The target is an Abi-like protein from Bifidobacterium, possibly a single domain of it. Its site is a mostly helical surface bordered by a loop, and the binder is a 72-residue helical miniprotein. All structures and outcomes here are computed predictions, untested by experiment.

Target sequence: MDENDTPQLRPYPQHPPKSLDDLSAKLIDNGLSGISRELLERRIEQVGYFRLKGYWYPFLTPVSEQSAKRSLPFRQDVQFKDIWDRYLFDQELRMLVFDGIVTIEIYLKSFLAHELSVFGGEFGYMTREGLPGLSYDDHLACLSSLRSTFTKSNLPYLRHFRSTYSDPLPPYWMIVGCLSYGTLKENFYQGAPDHIKRKLATRLHIFNPTRIPPYAATPKSSPIGLRLSGRPGT

Starting binder, the first baseline: MELKELMENVYNDIIEEYKKKYTKFVKYYGKNYSDEEIEEGFKEEMKNPKVKKTLKQLKEFLEKLDKDFIKD

This is the structural model for those sequences.
């Protein structure tokens, strides 16, 4: 923006915002069909005008084919469902990736909770002996953070624990449901004895994301029974 | 099960599920595509910048795991 380099600044030009009603009317006047004006307004509000525009732009008549009097009308036969279905389809990959990440995080949480429970007991994290890799101060900070998260959680099994037992924190297998990735790494992994750290590293070792082919055929081995949407119960 | 195997299966399942959804999406719009045409179309879909960006998020997560837990 070259005007930032001038000796004088000028006010930003004011453009009054268009209502969602005006934007919806314009799209319908430009030939978008298959949706009421009211529902179109709700979809624009839900997604955002410029994000949704990225999905309808390919359905506009190319400039080289426009007749004289109308700018950028929709091609014939374009219904909103065509635009919306592409938007929803693009969301599917994000959902698949999210579910995959969650699956791996659940594995890490379950592994550390189990190994640490065997090492120091179901409440081992409540003492420094159960998390020997943490300094005194880091351990206190960990417990304070876990207590805050635990007392604020609305998960039914954590509320039941609070209402049933006098213990100030739950066992490993319950508390891991409250953990962020950062807490898992900085407190439970870092606090773990070296043999548990090495065991986890062995289970992670050899996977190199740079070796994942850009596109791969279905492997011959059976997929693991975990669906991307599946989660362990309490 | 080994975590490396889980990570590979998660990646491959994502790609296979996305290909199934792509195939369903393309067939819904009324063309009798051959298997070869679907395969070529999916290769082009995998070049889409939005697809690459989303898969990069997965790659970055897996690289973070490697940095945080494996490379020590």
């Amino acid at each position: 923006m070259d005007e930032n380099d001038t000796p004088q600044l000028r006010p930003y030009p004011q453009h009054p915002p268009k209502s969602l009603d005006d934007l919806s009317a314009k799209l319908i006047d430009n030939g978008l069909s298959g949706i009421s004006r009211e529902l179109l307004e709700r979809r624009i509000e839900q997604v955002g005008y410029f994000r949704l525009k990225g999905y309808w732009y390919p359905f506009l008549t190319p400039v080289s084919e426009q007749s004289a009097k109308r700018s950028l009308p929709f091609r014939q036969d374009v219904q909103f469902k065509d635009i919306w279905d592409r938007y929803l389809f693009d969301q599917e990959l994000r959902m698949l990736v999210f579910d995959g990440i969650v699956t791996i995080e659940i594995y890490l949480k379950s592994f550390l909770a189990h190994e640490l429970s065997v090492f120091g007991g179901e409440f081992g994290y409540m003492t420094r002996e159960g998390l020997p890799g943490l300094s005194y101060d880091d351990h206190l900070a960990c417990l304070s953070s876990l207590r805050s998260t635990f007392t604020k959680s609305n998960l039914p099994y954590l509320r039941h624990f609070r209402s049933t037992y006098s213990d100030p924190l739950p066992p490993y297998w319950m508390i891991v449901g409250c953990l962020s990735y950062g807490t898992l790494k900085e407190n439970f992994y870092q606090g773990a004895p070296d043999h548990i750290k090495r065991k986890l590293a062995t289970r992670l070792h050899i996977f190199n994301p740079t070796r994942i082919p850009p596109y791969a055929a279905t492997p011959k081995s059976s997929p693991i029974g975990l669906r991307l949407s599946g989660r362990p119960g309490t | 099960m080994e975590l490396k195997e889980l990570m590979e299966n998660v990646y491959n399942d994502i790609i296979e599920e996305y290909k199934k959804k792509y195939t369903k999406f393309v067939k819904y719009y009324g063309k009798n595509y051959s298997d070869e045409e679907i395969e070529e179309g999916f290769k082009e879909e995998m070049k889409n910048p939005k697809v690459k960006k989303t898969l990069k998020q997965l790659k970055e997560f897996l690289e973070k795991l490697d940095k945080d837990f494996i490379k020590d």

## Candidate 1

Changing Y to Q at position 28 and L to Y at position 55 gives a predicted loss. In binder helix 1, Y28 rests against target K81, a contact the smaller glutamine does not hold. Position 55 meets target L93 either way. Losing the ring may matter, but neither change is isolated.

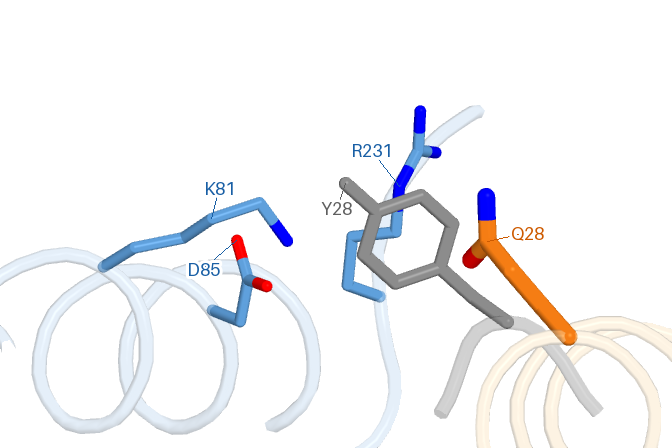
Y28Q near target K81 and D85, with the old side chain gray, the new one orange and target residues blue. Here and below, any dashes link polar atoms that lie close in one sampled model; the discussion ignores those that don't recur across predictions.

## Candidate 2

L to I at position 6 with F to L at position 42 is disfavored by the calculation. Binder I6 keeps the contact with target Y107, but L42 in helix 2 loses the one F42 makes with target Y215, and the binder shifts. Leucine may lack the necessary reach.

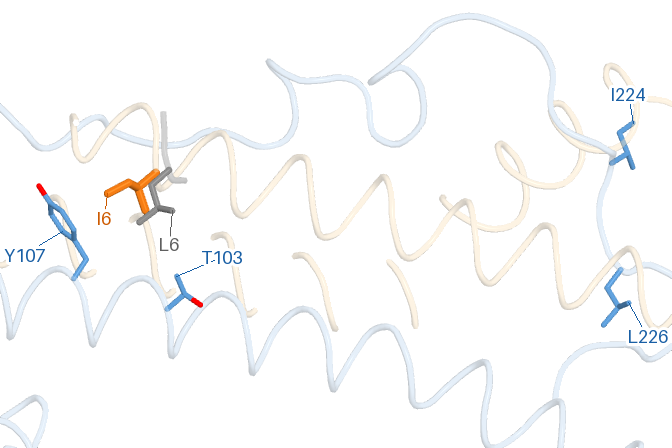
L6I beside target T103 and Y107.

## Candidate 3

With E to K at position 17, Y to A at position 18 and L to V at position 65, the modelled interface improves. Binder K17 still lies against target L96, while A18 keeps target F89 but gives up L93. In helix 3, V65 adds target I104 to its contact with Y181.

The binder shifts, bringing its L3 onto target L108 and L200. Smaller side chains may let the helices settle against this hydrophobic surface, though no single change can be credited. This becomes the baseline.

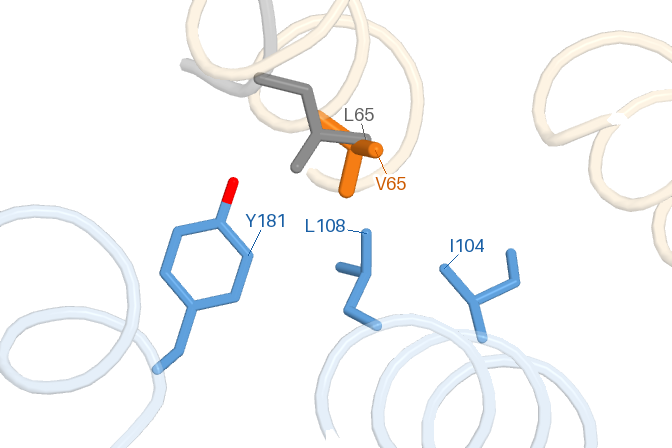
L65V among target I104, L108 and Y181.

## Candidate 4

E to Y at position 2, E to V at position 45 and K to D at position 47 bring a large predicted loss, with no reliable placement of the binder. Its E2 and K47 only graze the target in the baseline, whereas E45 forms a salt bridge with target R86. Valine cannot supply that charge, a plausible cause.

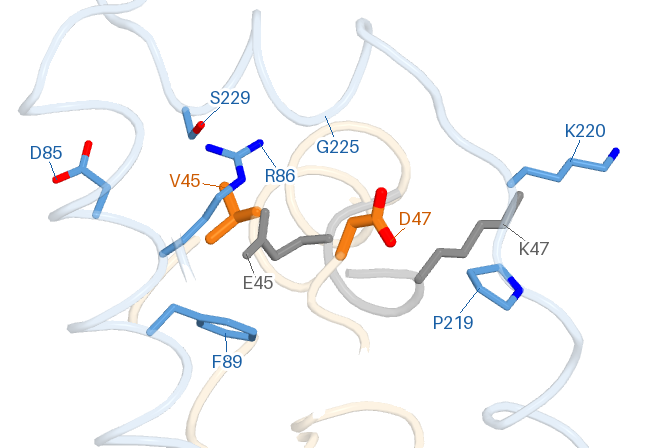
E45V and K47D overlaid on the baseline pose, near target R86, F89 and P219.

## Candidate 5

The calculation strongly disfavors E to D at position 45 with P to I at position 49, and the binding position becomes uncertain. Aspartate keeps the charge but may be too short to reach target R86. Binder P49 lies against target Y57 and P58, and its rigid ring may also help start helix 3. Either change could be responsible.

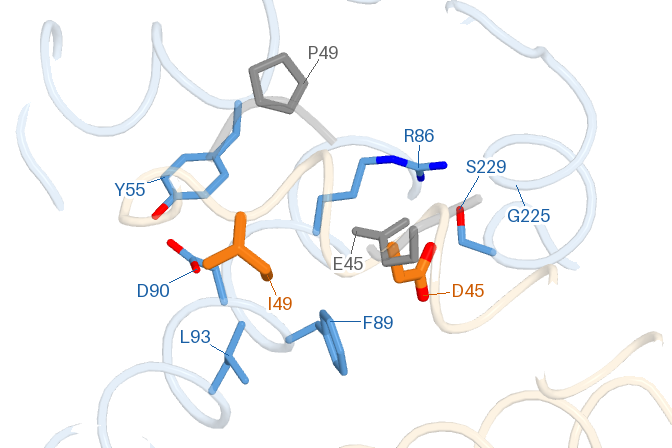
E45D and P49I overlaid on the baseline pose, near target Y55, R86 and F89.

## Candidate 6

After V to L at position 10 and K to W at position 64, the modelled interface deteriorates sharply. Binder V10 fits against target G100, T103 and I104, while L10 retains only I104. Position 64 meets target Y181 as before. Glycine lets a helix approach closely, so the longer leucine may hold the binder away.

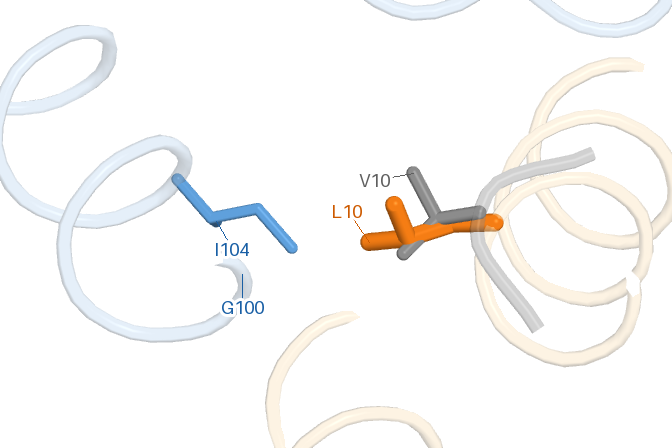
L10 near target G100 and I104, with the old binder's V10 overlaid on the new pose.

## Candidate 7

K to R at position 50 and V to T at position 51 leave the prediction essentially unchanged. Binder R50 stays on target Y55 and hydrogen-bonds to the backbone of target G54. The more polar T51 keeps target L93 but loses F89. The binder shifts, and gains and losses may cancel.

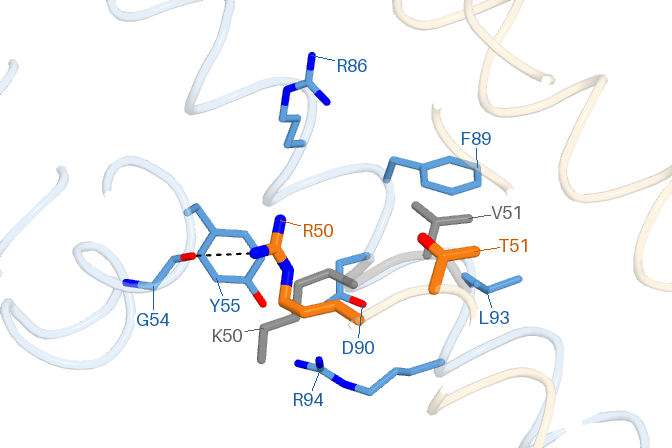
K50R and V51T near target G54, Y55, F89 and L93.

## Candidate 8

Changing L to K at position 6, Y to K at position 33 and F to H at position 69 produces a large predicted loss. Binder F69 nestles among target L108, Y181, K185, Y189 and L200, whereas H69 meets R198 in a different pose. Binder K6 leaves target I104 and Y107 for H205, and K33 loses target L228. These polar replacements probably suit the hydrophobic patches poorly.

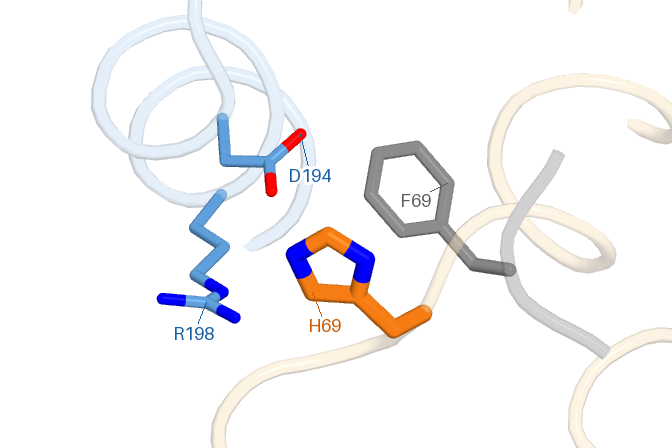
F69H near target D194 and R198, with the old binder overlaid on the new pose.

## Candidate 9

The calculation is indifferent to Y to L at position 11 with K to R at position 47. Binder L11 gives up the tyrosine's contact with target P213 and only brushes R211, while position 47 stays peripheral. The ring at 11 appears dispensable.

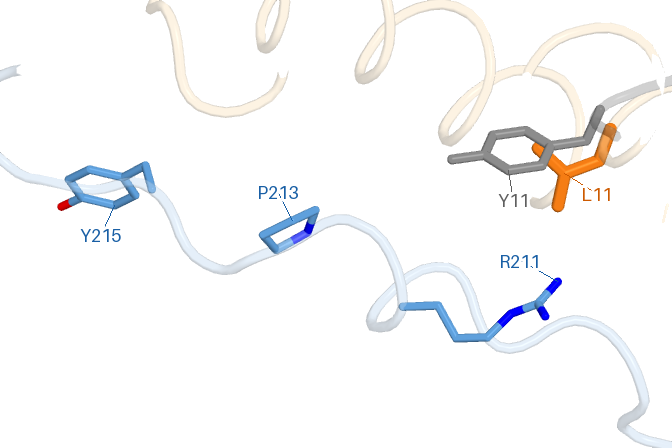
Y11L near target R211, P213 and Y215.

## Candidate 10

Y to F at position 29 with V to G at position 51 is disfavored by the calculation. Binder F29 still touches target K81 but lacks the hydroxyl that hydrogen-bonds to it. G51 loses valine's packing against target F89 and L93, and glycine may also loosen helix 3. Both changes could contribute.

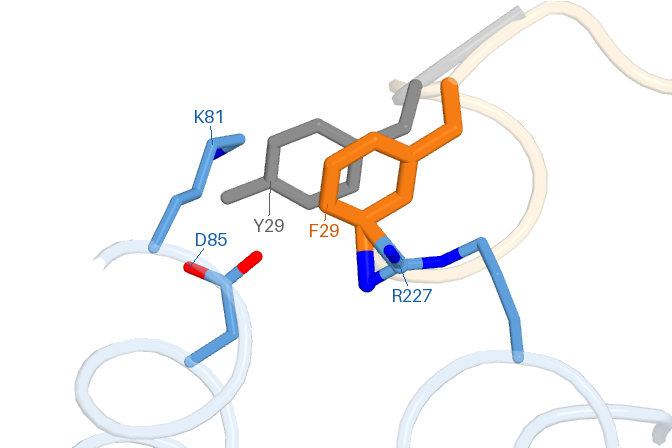
Y29F near target K81 and D85, with the old binder overlaid on the new pose.

## Candidate 11

The modelled interface deteriorates markedly with D to W at position 68 and F to L at position 69. Binder W68 takes over much of the patch F69 occupied, including target L108 and Y189, while L69 moves to target L204. The binder shifts, and its L3 loses target Y107 and L108. A neighboring tryptophan seems a poor substitute for the original arrangement.

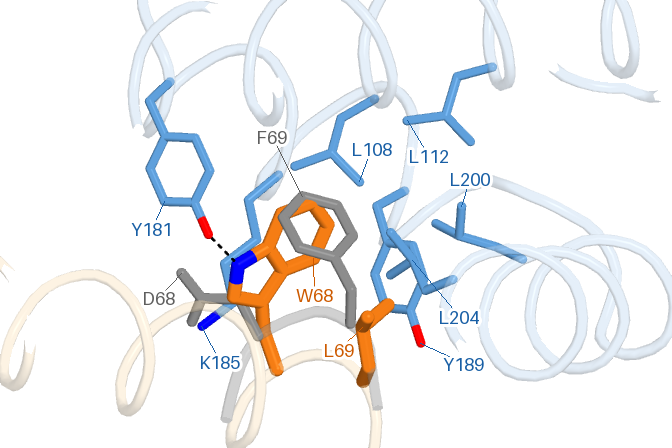
D68W and F69L among target L108, Y181, K185, Y189 and L204.

## Candidate 12

A to Y at position 18 and K to E at position 50 yield no clear predicted gain or loss. The restored binder Y18 adds target L93 and L96 to F89. Binder E50 trades target G54 and Y55 for a salt bridge with R94. Position 50 thus appears to accept either charge, and alanine at 18 does not look essential.

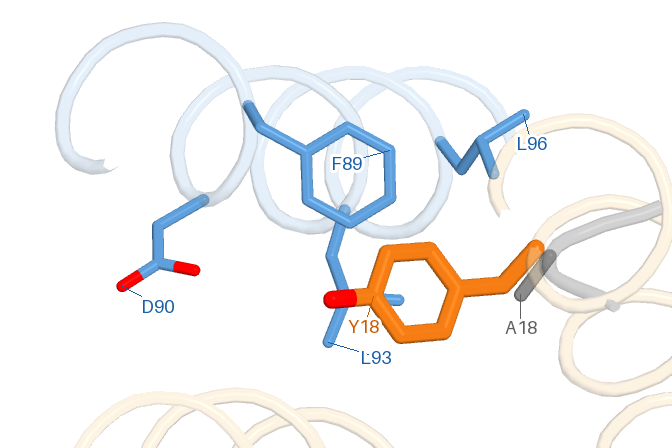
A18Y near target F89, L93 and L96, with the old binder overlaid on the new pose.

## Candidate 13

With E to R at position 40, E to D at position 44 and F to P at position 61, the modelled interface holds level. Binder position 40 stays clear of the target, and D44 loses target G225. Binder P61 keeps the phenylalanine's target partners, I101, I104, E105 and Y181, and adds a backbone hydrogen bond to Y181 as the pose shifts. Proline usually disrupts helices, so this tolerance is surprising.

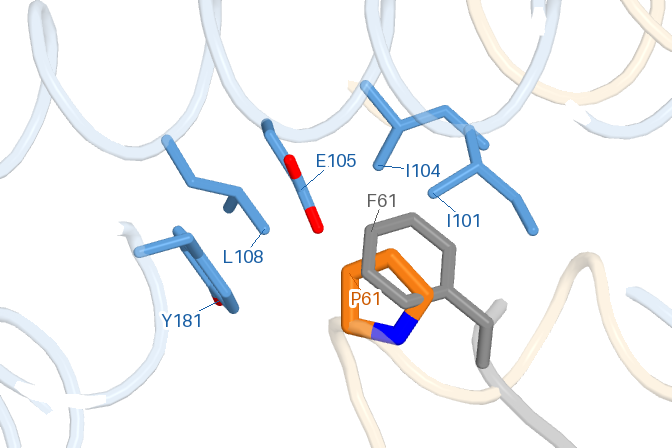
F61P near target I101, I104, E105 and Y181, with the old binder overlaid on the new pose.

## Candidate 14

L to I at position 3, E to A at position 8 and E to S at position 37 are neutral in the calculation. Binder I3 loses target Y107, L108 and L200, while positions 8 and 37 have little contact to lose. The binder shifts and its V10 gains target F207, perhaps compensating.

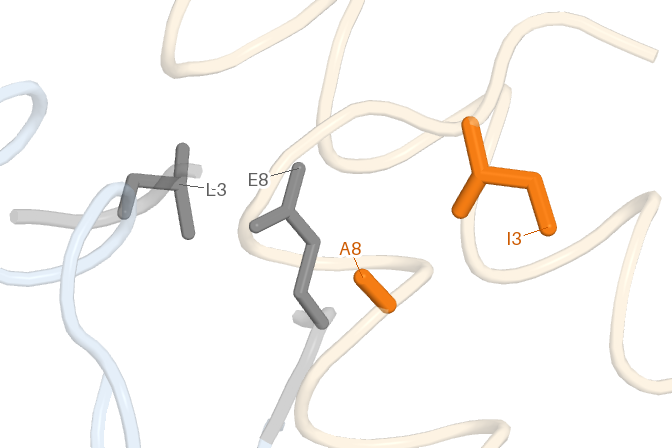
L3I and E8A, with the old binder overlaid on the new pose and no target residue close enough to draw.

## Candidate 15

K to R at position 4, V to I at position 26 and L to G at position 58 are heavily disfavored, leaving no dependable pose. In the baseline, binder K4 touches target F207, V26 skims target L228, and L58 sits on target V97. Glycine removes that hydrophobic contact and may destabilize helix 3, making it the likeliest cause, as the other changes are conservative.

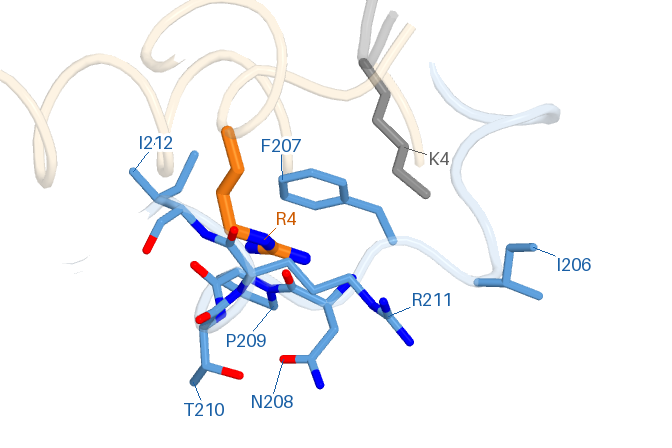
K4R overlaid on the baseline pose, near target I206, F207 and P209.

## Candidate 16

I to V at position 14 and V to I at position 51 give a predicted gain. Binder V14 keeps target L96 but releases V97. The larger I51 keeps target F89 and exchanges L93 for R86 and D90, while binder D68 gains a salt bridge with target K185. Moving bulk from helix 1 to helix 3 may improve the fit, though the changes are not separated. Both are kept.

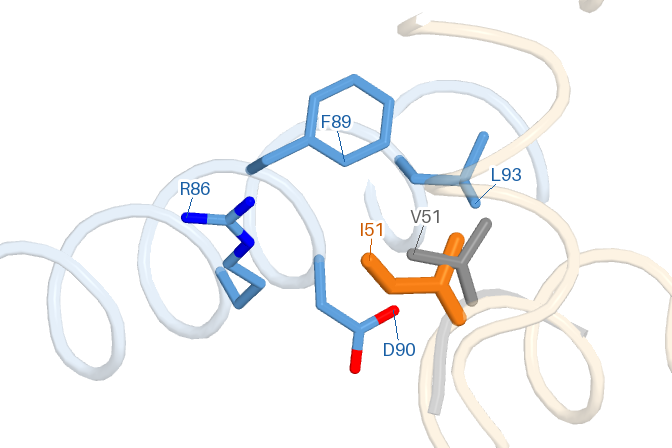
V51I among target R86, F89, D90 and L93.

## What the predictions favor

Candidate 16 is the best design overall, with a confidently modelled interface. It carries E17K, Y18A and L65V from candidate 3, plus I14V and V51I.

Final binder: MELKELMENVYNDVIEKAKKKYTKFVKYYGKNYSDEEIEEGFKEEMKNPKIKKTLKQLKEFLEKVDKDFIKD

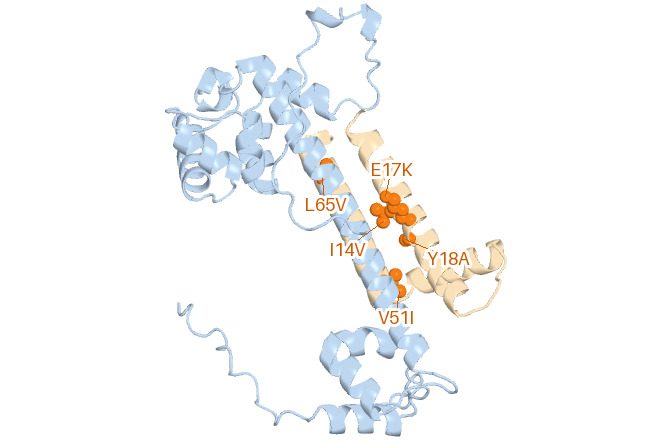
The final complex, with the target pale blue, the binder pale orange and side chains that differ from the start as orange spheres.

The predictions favor hydrophobic side chains of fitted size along the target's helical face. These are compact valines at binder positions 10, 14 and 65, facing target G100, L96 and I104 respectively, leucine at 58 on target V97, and isoleucine at 51 beside target F89. Binder L6 covers target I104 and Y107, F42 meets target F89, and aromatic F69 fills the patch around target L108, Y181 and Y189.

Polar contacts flank this core: binder E45 pairs with target R86, D68 with target K185 and K21 with target E92, while the Y29 hydroxyl bonds to target D85. Binder positions 3, 11, 18, 50 and 61 appear more forgiving.

Because changes come in groups, the cautions are inferences. The predictions argue against extra bulk at binder position 10, charge at 6, glycine at 51 or 58, and replacing E45 or F69.